Fitting a small helical binder to an AbiEi antitoxin domain

How do you cover a protein's greasy side chains without stranding the charged and polar groups beside them? That is the problem posed by this site on a bacterial transcriptional regulator, an AbiEi antitoxin N-terminal domain-containing protein. The binder has 89 residues and three helices. All structures and binding outcomes here come from computation, not measurement.

Target sequence: MNFTASSILPENLGLISYEEKNYSVNISAPERAFLECLHLAPEKLDLVECYQVMEALTTLRPKLLQSLLEQCGSIKVTRLFLYMADKAGHDWYKHLDQSKFDIGKGSRTITQGGVYVPEFQIIVPVELVTL

Starting binder, the initial lead: KLTELMLKARRFYQELIEEFPGVDEEDLEYIGKGFLIAILRFKASGKPAEELFDQLRAYVRAKFNPEDAEKVEKYIDEFQELIEEEARQ

Predicted starting complex, target first:
């Protein structure tokens, strides 16, 4: 993924470096790439579709996720990720130490007119909640 | 509900698993996860995520032996064409 998609994540974490001719090419690992996609939601991506992709991501690496989430600059992305991962019920989710993440204070309205999810203090579409 | 593209991504991933039983499953999973991310990027921008497909091919060249890499790249090319076809509509 382009370096411009990393405004909320550290510059060199979750990348795979690979040599091309005169320079290294950096490739976002799936863990990083999914977080970058959540950053574009809900404006550019439908949250239900993001969740459907999350549900299919059964083999993410918890150590890499831990590092990415500890350094994530977006409360929205962190809460959405944790909510969707918890809902999907993946084995890797159980290995995350959430006490290390900055989840901010107060509620976040992700979707106007949505449903409040108390555990993550977010307001999201009813369609996502009822899945 | 899953989009038609997401169903096709699942089918392509299943074919990768069946066609390459000797390849490290983690490497094939990376490709399958990449197809799902490509769908999200396409829906976010309305444009095919050409750079993402270039990145998937680079991963394959770095991680697979040359014979397997060539074969897996054909799957990447086919999925990219599906996204590009959708973008033209």
């Amino acid at each position: 993924m382009n370096f411009t998609a990393s405004s909320i994540l550290p510059e060199n974490l979750g990348l795979i470096s690979y040599e091309e001719k005169n320079y290294s090419v950096n490739i976002s690992a799936p863990e990083r790439a999914f977080l970058e996609c959540l950053h574009l939601a809900p404006e550019k991506l439908d949250l239900v579709e993001c969740y459907q992709v999350m549900e299919a991501l059964t083999t993410l690496r918890p150590k890499l996720l831990q590092s990415l989430l500890e350094q994530c600059g977006s409360i929205k992305v962190t809460r959405l990720f944790l909510y969707m991962a918890d809902k999907a019920g993946h084995d890797w989710y159980k290995h995350l130490d959430q006490s290390k993440f900055d989840i901010g204070k107060g509620s976040r309205t992700i979707t106007q007119g949505g449903v409040y999810v108390p555990e993550f203090q977010i307001i999201v579409p009813v369609e996502l909640v009822t899945l | 509900k899953l989009t038609e593209l997401m169903l096709k991504a699942r089918r392509f991933y299943q074919e990768l698993i069946e066609e390459f039983p000797g390849v490290d499953e983690e490497d094939l999973e990376y490709i399958g996860k990449g197809f799902l991310i490509a769908i999200l990027r396409f829906k976010a921008s309305g444009k095919p995520a050409e750079e993402l497909f270039d990145q998937l091919r680079a991963y394959v060249r770095a991680k697979f032996n040359p014979e397997d890499a060539e074969k897996v790249e054909k799957y990447i090319d086919e999925f990219q064409e599906l996204i590009e076809e959708e973008a033209r509509q």

Every mutation is in the binder, and each step is compared with the current lead.

Step 1. Problem: Binder K33 touches target P30, L57 and T59, K43 pairs with target E49, and Q55 and A62 meet target I27 and Y18. How would binding shift with K33Q, K43R, Q55D and A62F? Solution: It would probably strengthen greatly, making this the current lead. Q33 adds a hydrogen bond to the target's T59 backbone, R43 keeps the salt bridge, and D55 and F62 retain their predecessors' partners. The amide may suit that loop, but no mutation can be credited alone.

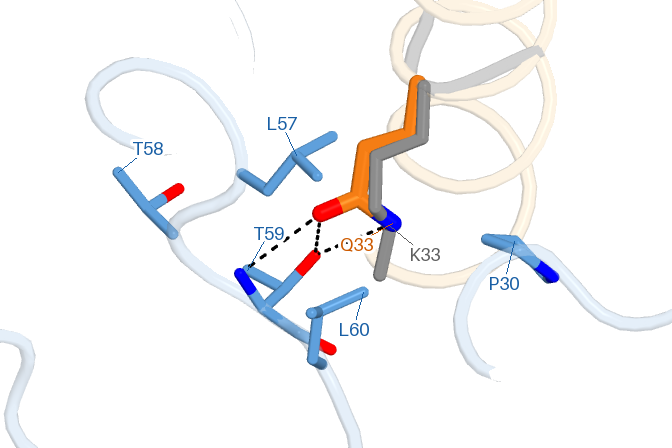
K33Q near target P30, L57 and T59, with the old side chain gray, the new one orange and target residues blue. These views use one predicted model apiece and draw its polar contacts as dashes; the description keeps to bonds found in a majority of the models.

Step 2. Problem: Binder M6 touches target Q52 and V53, E26 grazes R61, R41 rests on F3, and A58 meets I27. Do M6F, E26N, R41M and A58L leave affinity intact? Solution: No, predicted affinity drops. M41 adds target A33, but binder positions 2 and 6 lose Q52, and L36 loses A56. Those losses may outweigh the gains.

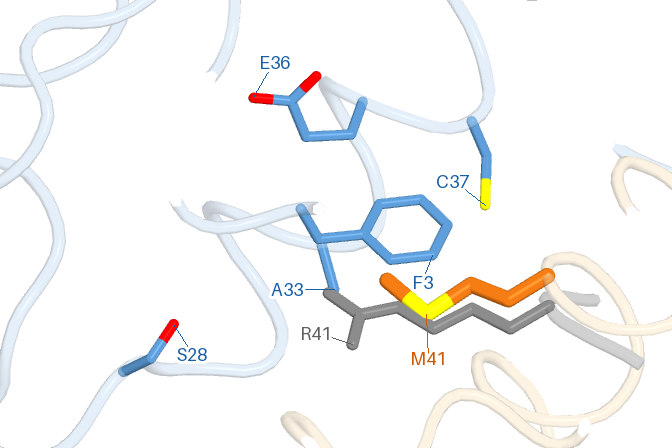
R41M near target F3, A33 and E36.

Step 3. Problem: On helix 2, binder Y30 lies against target I16 and P30, hydrogen-bonding to the S28 backbone. Should Y30F be considered a gain-of-binding variant? Solution: Yes, it gains predicted binding and becomes the current lead. F30 gives up the hydrogen bond but adds target I27. This nonpolar patch seems to prefer a ring without a hydroxyl.

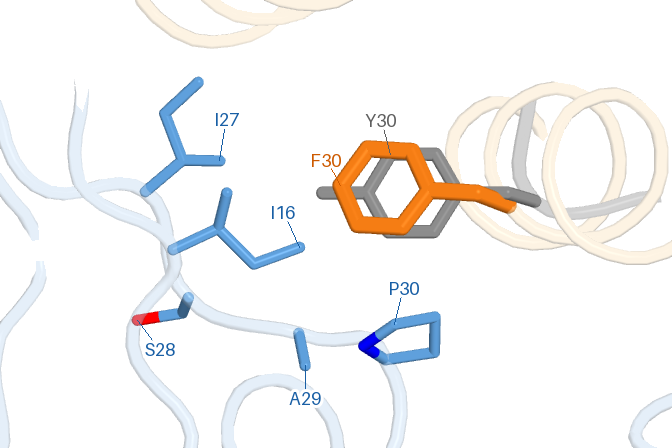
Y30F near target I16, I27, S28 and P30.

Step 4. Problem: Binder Y59, on helix 3, covers target I16. Does Y59R bind more tightly than the current lead? Solution: No, predicted binding is much weaker. Arginine hardly reaches I16, and a flexible, charged chain is probably a poor substitute for a flat ring there.

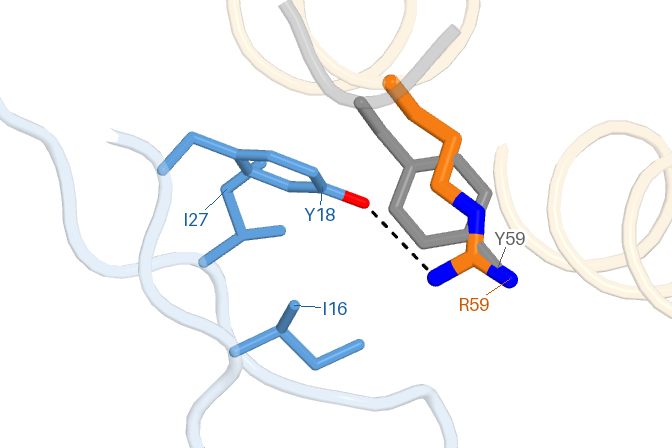
Y59R near target I16, Y18 and I27.

Step 5. Problem: Binder L2 touches target E49 and Q52, I37 sits on A33 and F34, R41 meets F3 and E36, and A58 meets Y18. How would binding respond to L2F, I37K, R41E and A58Q? Solution: It would likely weaken sharply, and no reliable binding arrangement emerges. Burying lysine and placing glutamate beside target E36 are both plausible causes.

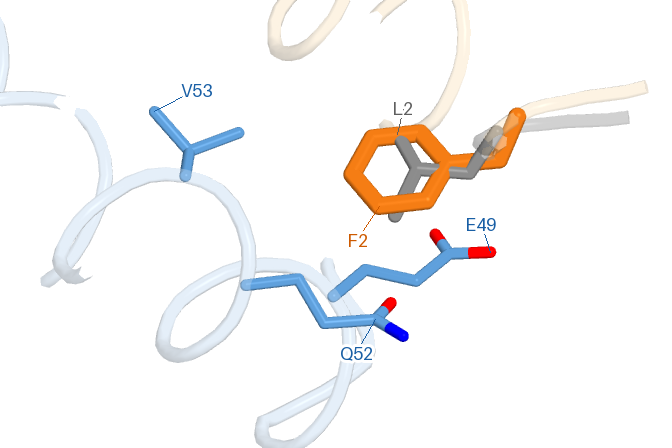
L2F, overlaid on the earlier pose, near target E49, Q52 and V53.

Step 6. Problem: Binder R41 pairs with target E36, A44 touches L45, E51 brushes M1 and N2, and A58 meets Y18. Does affinity survive R41F, A44V, E51R and A58I? Solution: No, predicted affinity falls steeply. F41 and R51 reach target M1, V44 adds target L40, and I58 moves to I27. However, salt bridges to target E36 and R61 disappear, perhaps costing more than the packing returns.

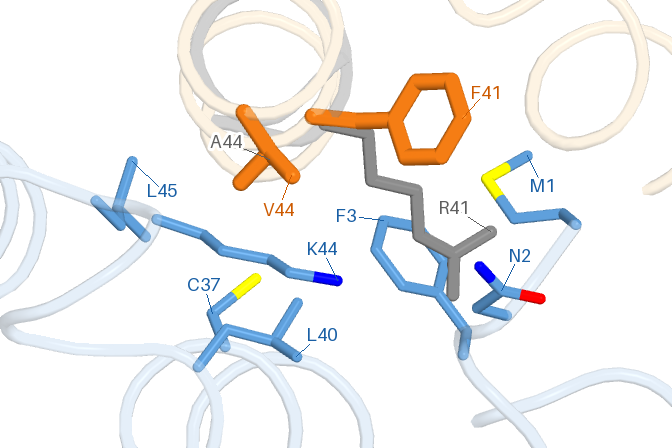
A44V and R41F near target M1, F3, L40 and L45.

Step 7. Problem: Binder T3 skims target Q52, E26 pairs with R61, and I37 and L40 share a patch formed by target A33, F34, C37 and V53. Do T3M, E26R, I37L and L40R amount to a gain of binding? Solution: No, the predicted loss is large, with no dependable placement. R40 would put charge on a greasy surface and R26 could repel target R61, though neither is tested alone.

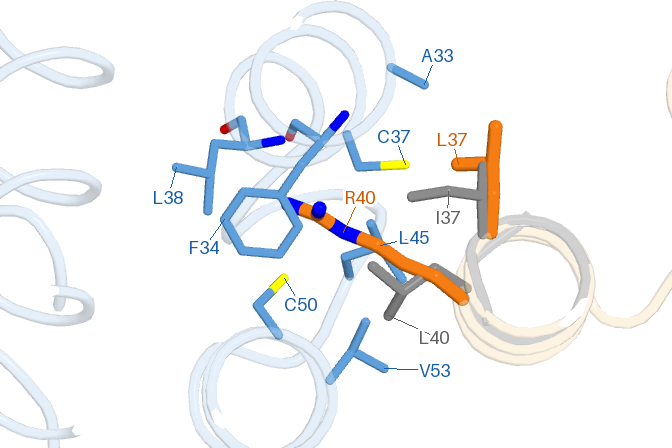
L40R and I37L, overlaid on the earlier pose, near target F34, C37 and V53.

Step 8. Problem: Binder R43 forms a salt bridge with target E49. Does R43E bind more tightly than the current lead? Solution: No, modelled binding is far weaker. Two carboxylates now sit close together, so attraction has presumably become repulsion.

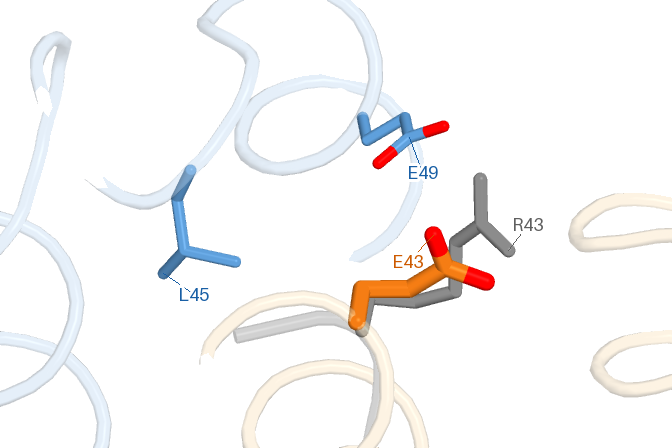
R43E near target L45 and E49.

Step 9. Problem: Binder L40 nestles against target F34, C37 and V53. How would L40V shift binding? Solution: It would likely weaken greatly. Valine keeps C37 and V53 and picks up L45, but loses F34. Being nonpolar is apparently not enough without leucine's reach.

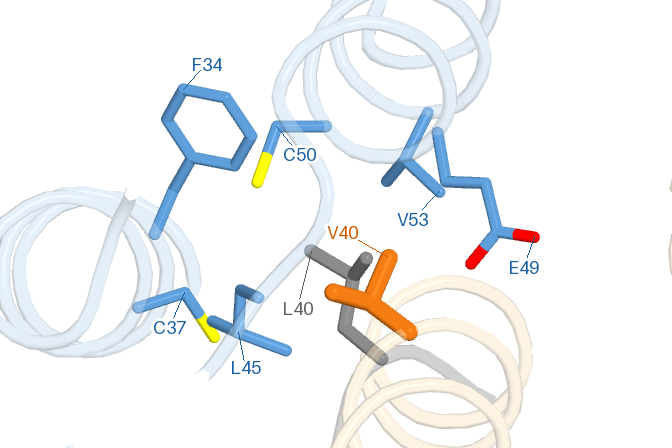
L40V near target F34, C37, L45 and V53.

Step 10. Problem: Binder A44, late in helix 2, touches target L45. Does A44W leave affinity intact? Solution: No, predicted affinity plunges, and the binder cannot be placed with confidence. The indole probably overfills a space that accommodates a methyl group.

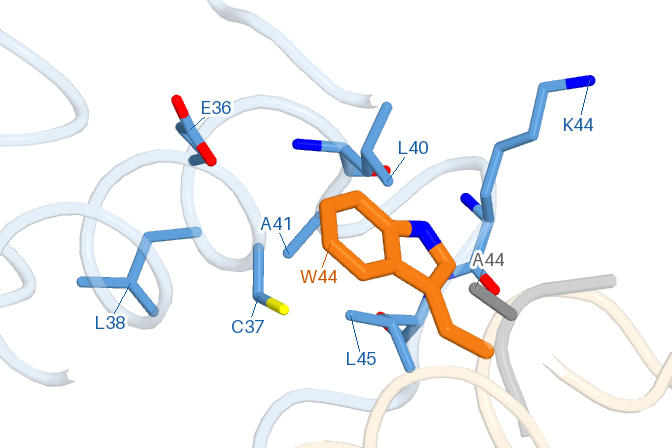
A44W, overlaid on the earlier pose, near target C37, L40 and L45.

Step 11. Problem: Binder L2, at the start of helix 1, rests on target E49 and Q52. Is L2F alone a gain-of-binding variant? Solution: Yes, it gains predicted binding and becomes the current lead. The ring keeps both partners and extends to V53, which may help. Its companions in step 5 probably masked the benefit.

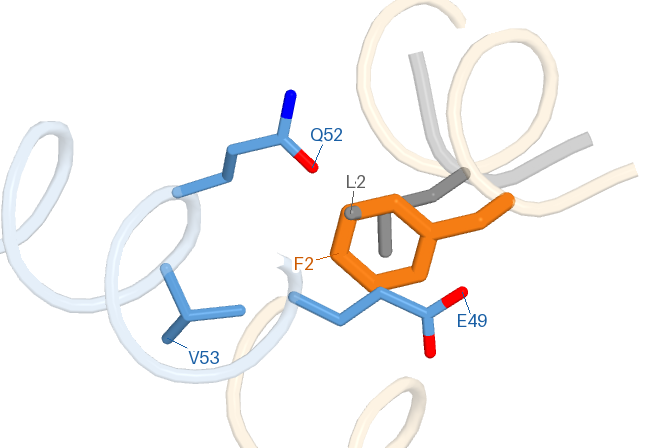
L2F near target E49, Q52 and V53.

Step 12. Problem: Binder E25 has no persistent target contact. Does E25K bind more tightly than the current lead? Solution: No, predicted binding is essentially unchanged, so the lead stays. Lysine also finds no steady partner, which likely explains why reversing the charge matters so little.

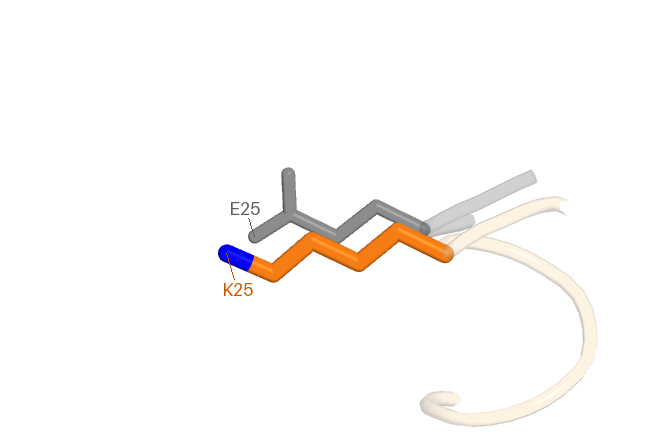
E25K, with no target residue near enough to draw.

Step 13. Problem: Binder L36, midway along helix 2, leans on target A56. How would L36I shift binding? Solution: It would probably weaken sharply. Isoleucine keeps A56 and adds V53, so the contacts do not explain the loss. Branching close to the backbone may fit this helical position poorly.

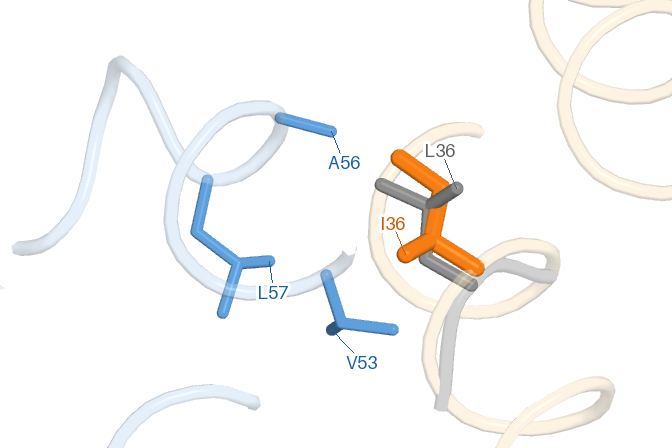
L36I near target V53, A56 and L57.

Step 14. Problem: Binder F30 covers target I16 and P30, L36 touches A56, E51 grazes N2, and F62 meets Y18. Do F30Y, L36M, E51P and F62R preserve affinity? Solution: No, predicted affinity drops greatly. Most contacts persist, leaving the cause unclear. Proline could disturb helix 3, and Y30 restores a hydroxyl without its earlier hydrogen bond.

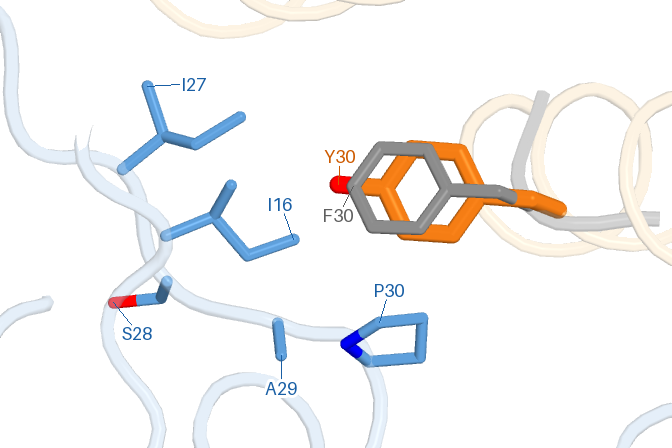
F30Y near target I16, S28 and P30.

Step 15. Problem: Binder F2 touches target E49, Q52 and V53, L36 meets A56, I37 sits on A33 and F34, and S45 brushes F3. Do F2Y, L36Q, I37L and S45Y count as a gain of binding? Solution: No, they lose much predicted binding. The binder docks differently, with Y2 hydrogen-bonding to the target's S28 backbone, Q36 to E36, and Y45 to the Q52 backbone. These bonds apparently cannot replace the original fit.

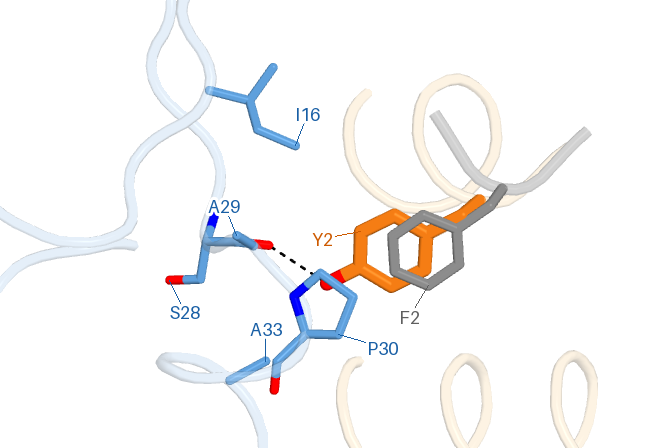
F2Y near target S28, A29 and P30, with the old binder overlaid on the new pose.

Step 16. Problem: Binder F2 spans target E49, Q52 and V53. Does F2E bind more tightly than the current lead? Solution: No, predicted binding is about the same, and F2 stays. E2 only skims Q52, but binder T3 and R10 gain hydrogen bonds to target E49 and the Q52 backbone. They may compensate, suggesting the ring is optional.

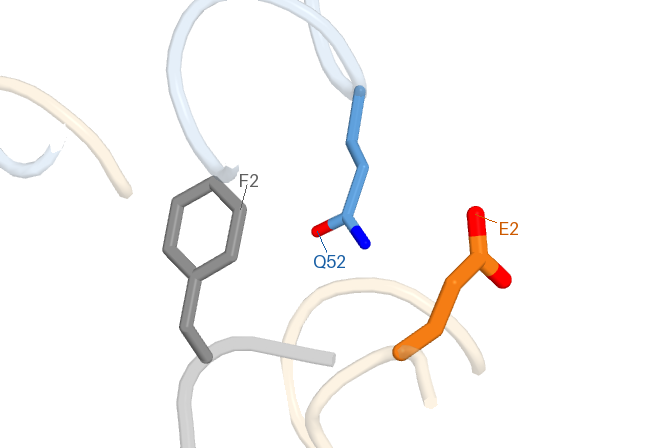
F2E near target Q52, with the old binder overlaid on the new pose.

Step 17. Problem: Binder E29 touches target T59, L40 fills the patch around F34, R43 pairs with E49, and E51 grazes N2. How would binding shift with E29L, L40M, R43L and E51K? Solution: It would likely weaken greatly, with no trustworthy docking. L43 cannot form the salt bridge and position 40 has already proved sensitive, but the blame cannot be divided.

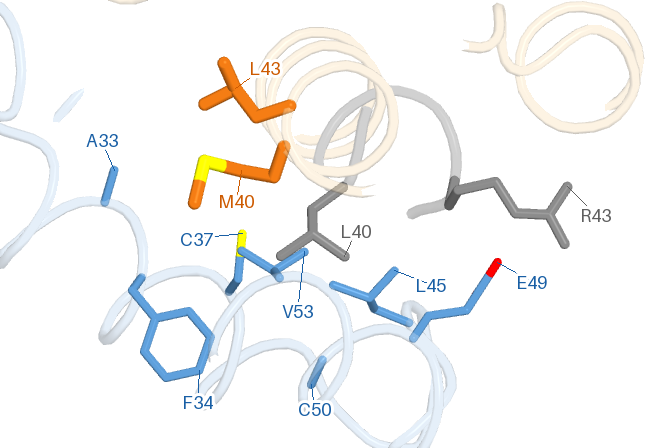
L40M and R43L near target F34, C37 and E49.

Step 18. Problem: Binder I37 sits on target A33 and F34, A58 barely reaches E20 and I27, and F35 and K63 lack steady partners. Do F35M, I37V, A58I and K63E leave affinity intact? Solution: Predicted affinity actually increases, and all four are kept. V37 adds target L57, I58 covers Y18, V25 and I27, and E63 hydrogen-bonds to Y18, while M35 has no steady contact. Fuller coverage of the target's strands may help, though no mutation is isolated.

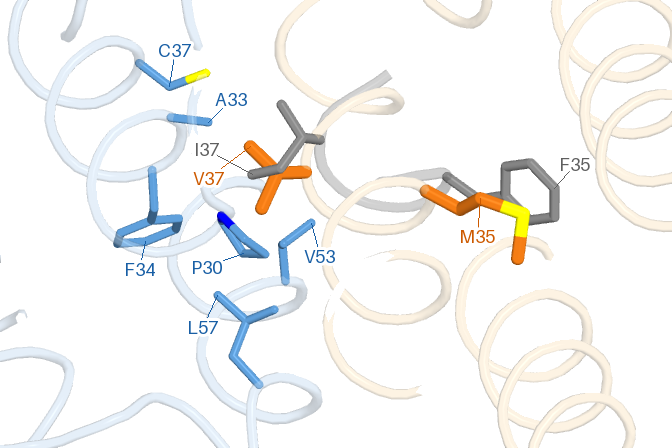
I37V and F35M near target A33, F34 and L57.

The best design combines steps 1, 3, 11 and 18. It is predicted to bind far better than the start, with a confidently modelled interface.

Final binder: KFTELMLKARRFYQELIEEFPGVDEEDLEFIGQGMLVAILRFRASGKPAEELFDDLRIYVRFEFNPEDAEKVEKYIDEFQELIEEEARQ

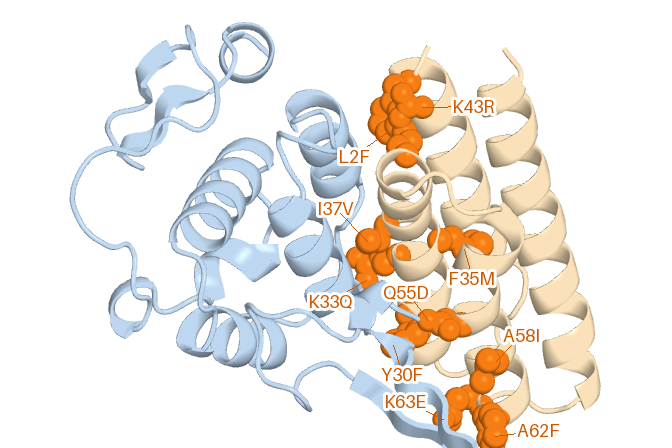
The final complex, with the target pale blue, the binder pale orange and changed side chains as orange spheres.

So what does this target want? The predictions favor a closely fitted nonpolar face on binder helix 2: phenylalanine at 30 against target I16 and P30, leucine at 36 against A56, leucine at 40 against F34 and V53, and little bulk at 44. On helix 3, they favor tyrosine at 59 over target I16. V37, I58 and F62 extend the packing, although their support comes only from combined mutations.

Among polar contacts, the predictions favor a positive side chain at binder 43 facing target E49. Less individually tested are Q33 along the target's T59 loop, R41 beside E36, and E63 at Y18. Binder positions 2 and 25 tolerate very different side chains. Avoid like charges face to face, charge on the nonpolar patches, and the assumption that one greasy side chain can stand in for another.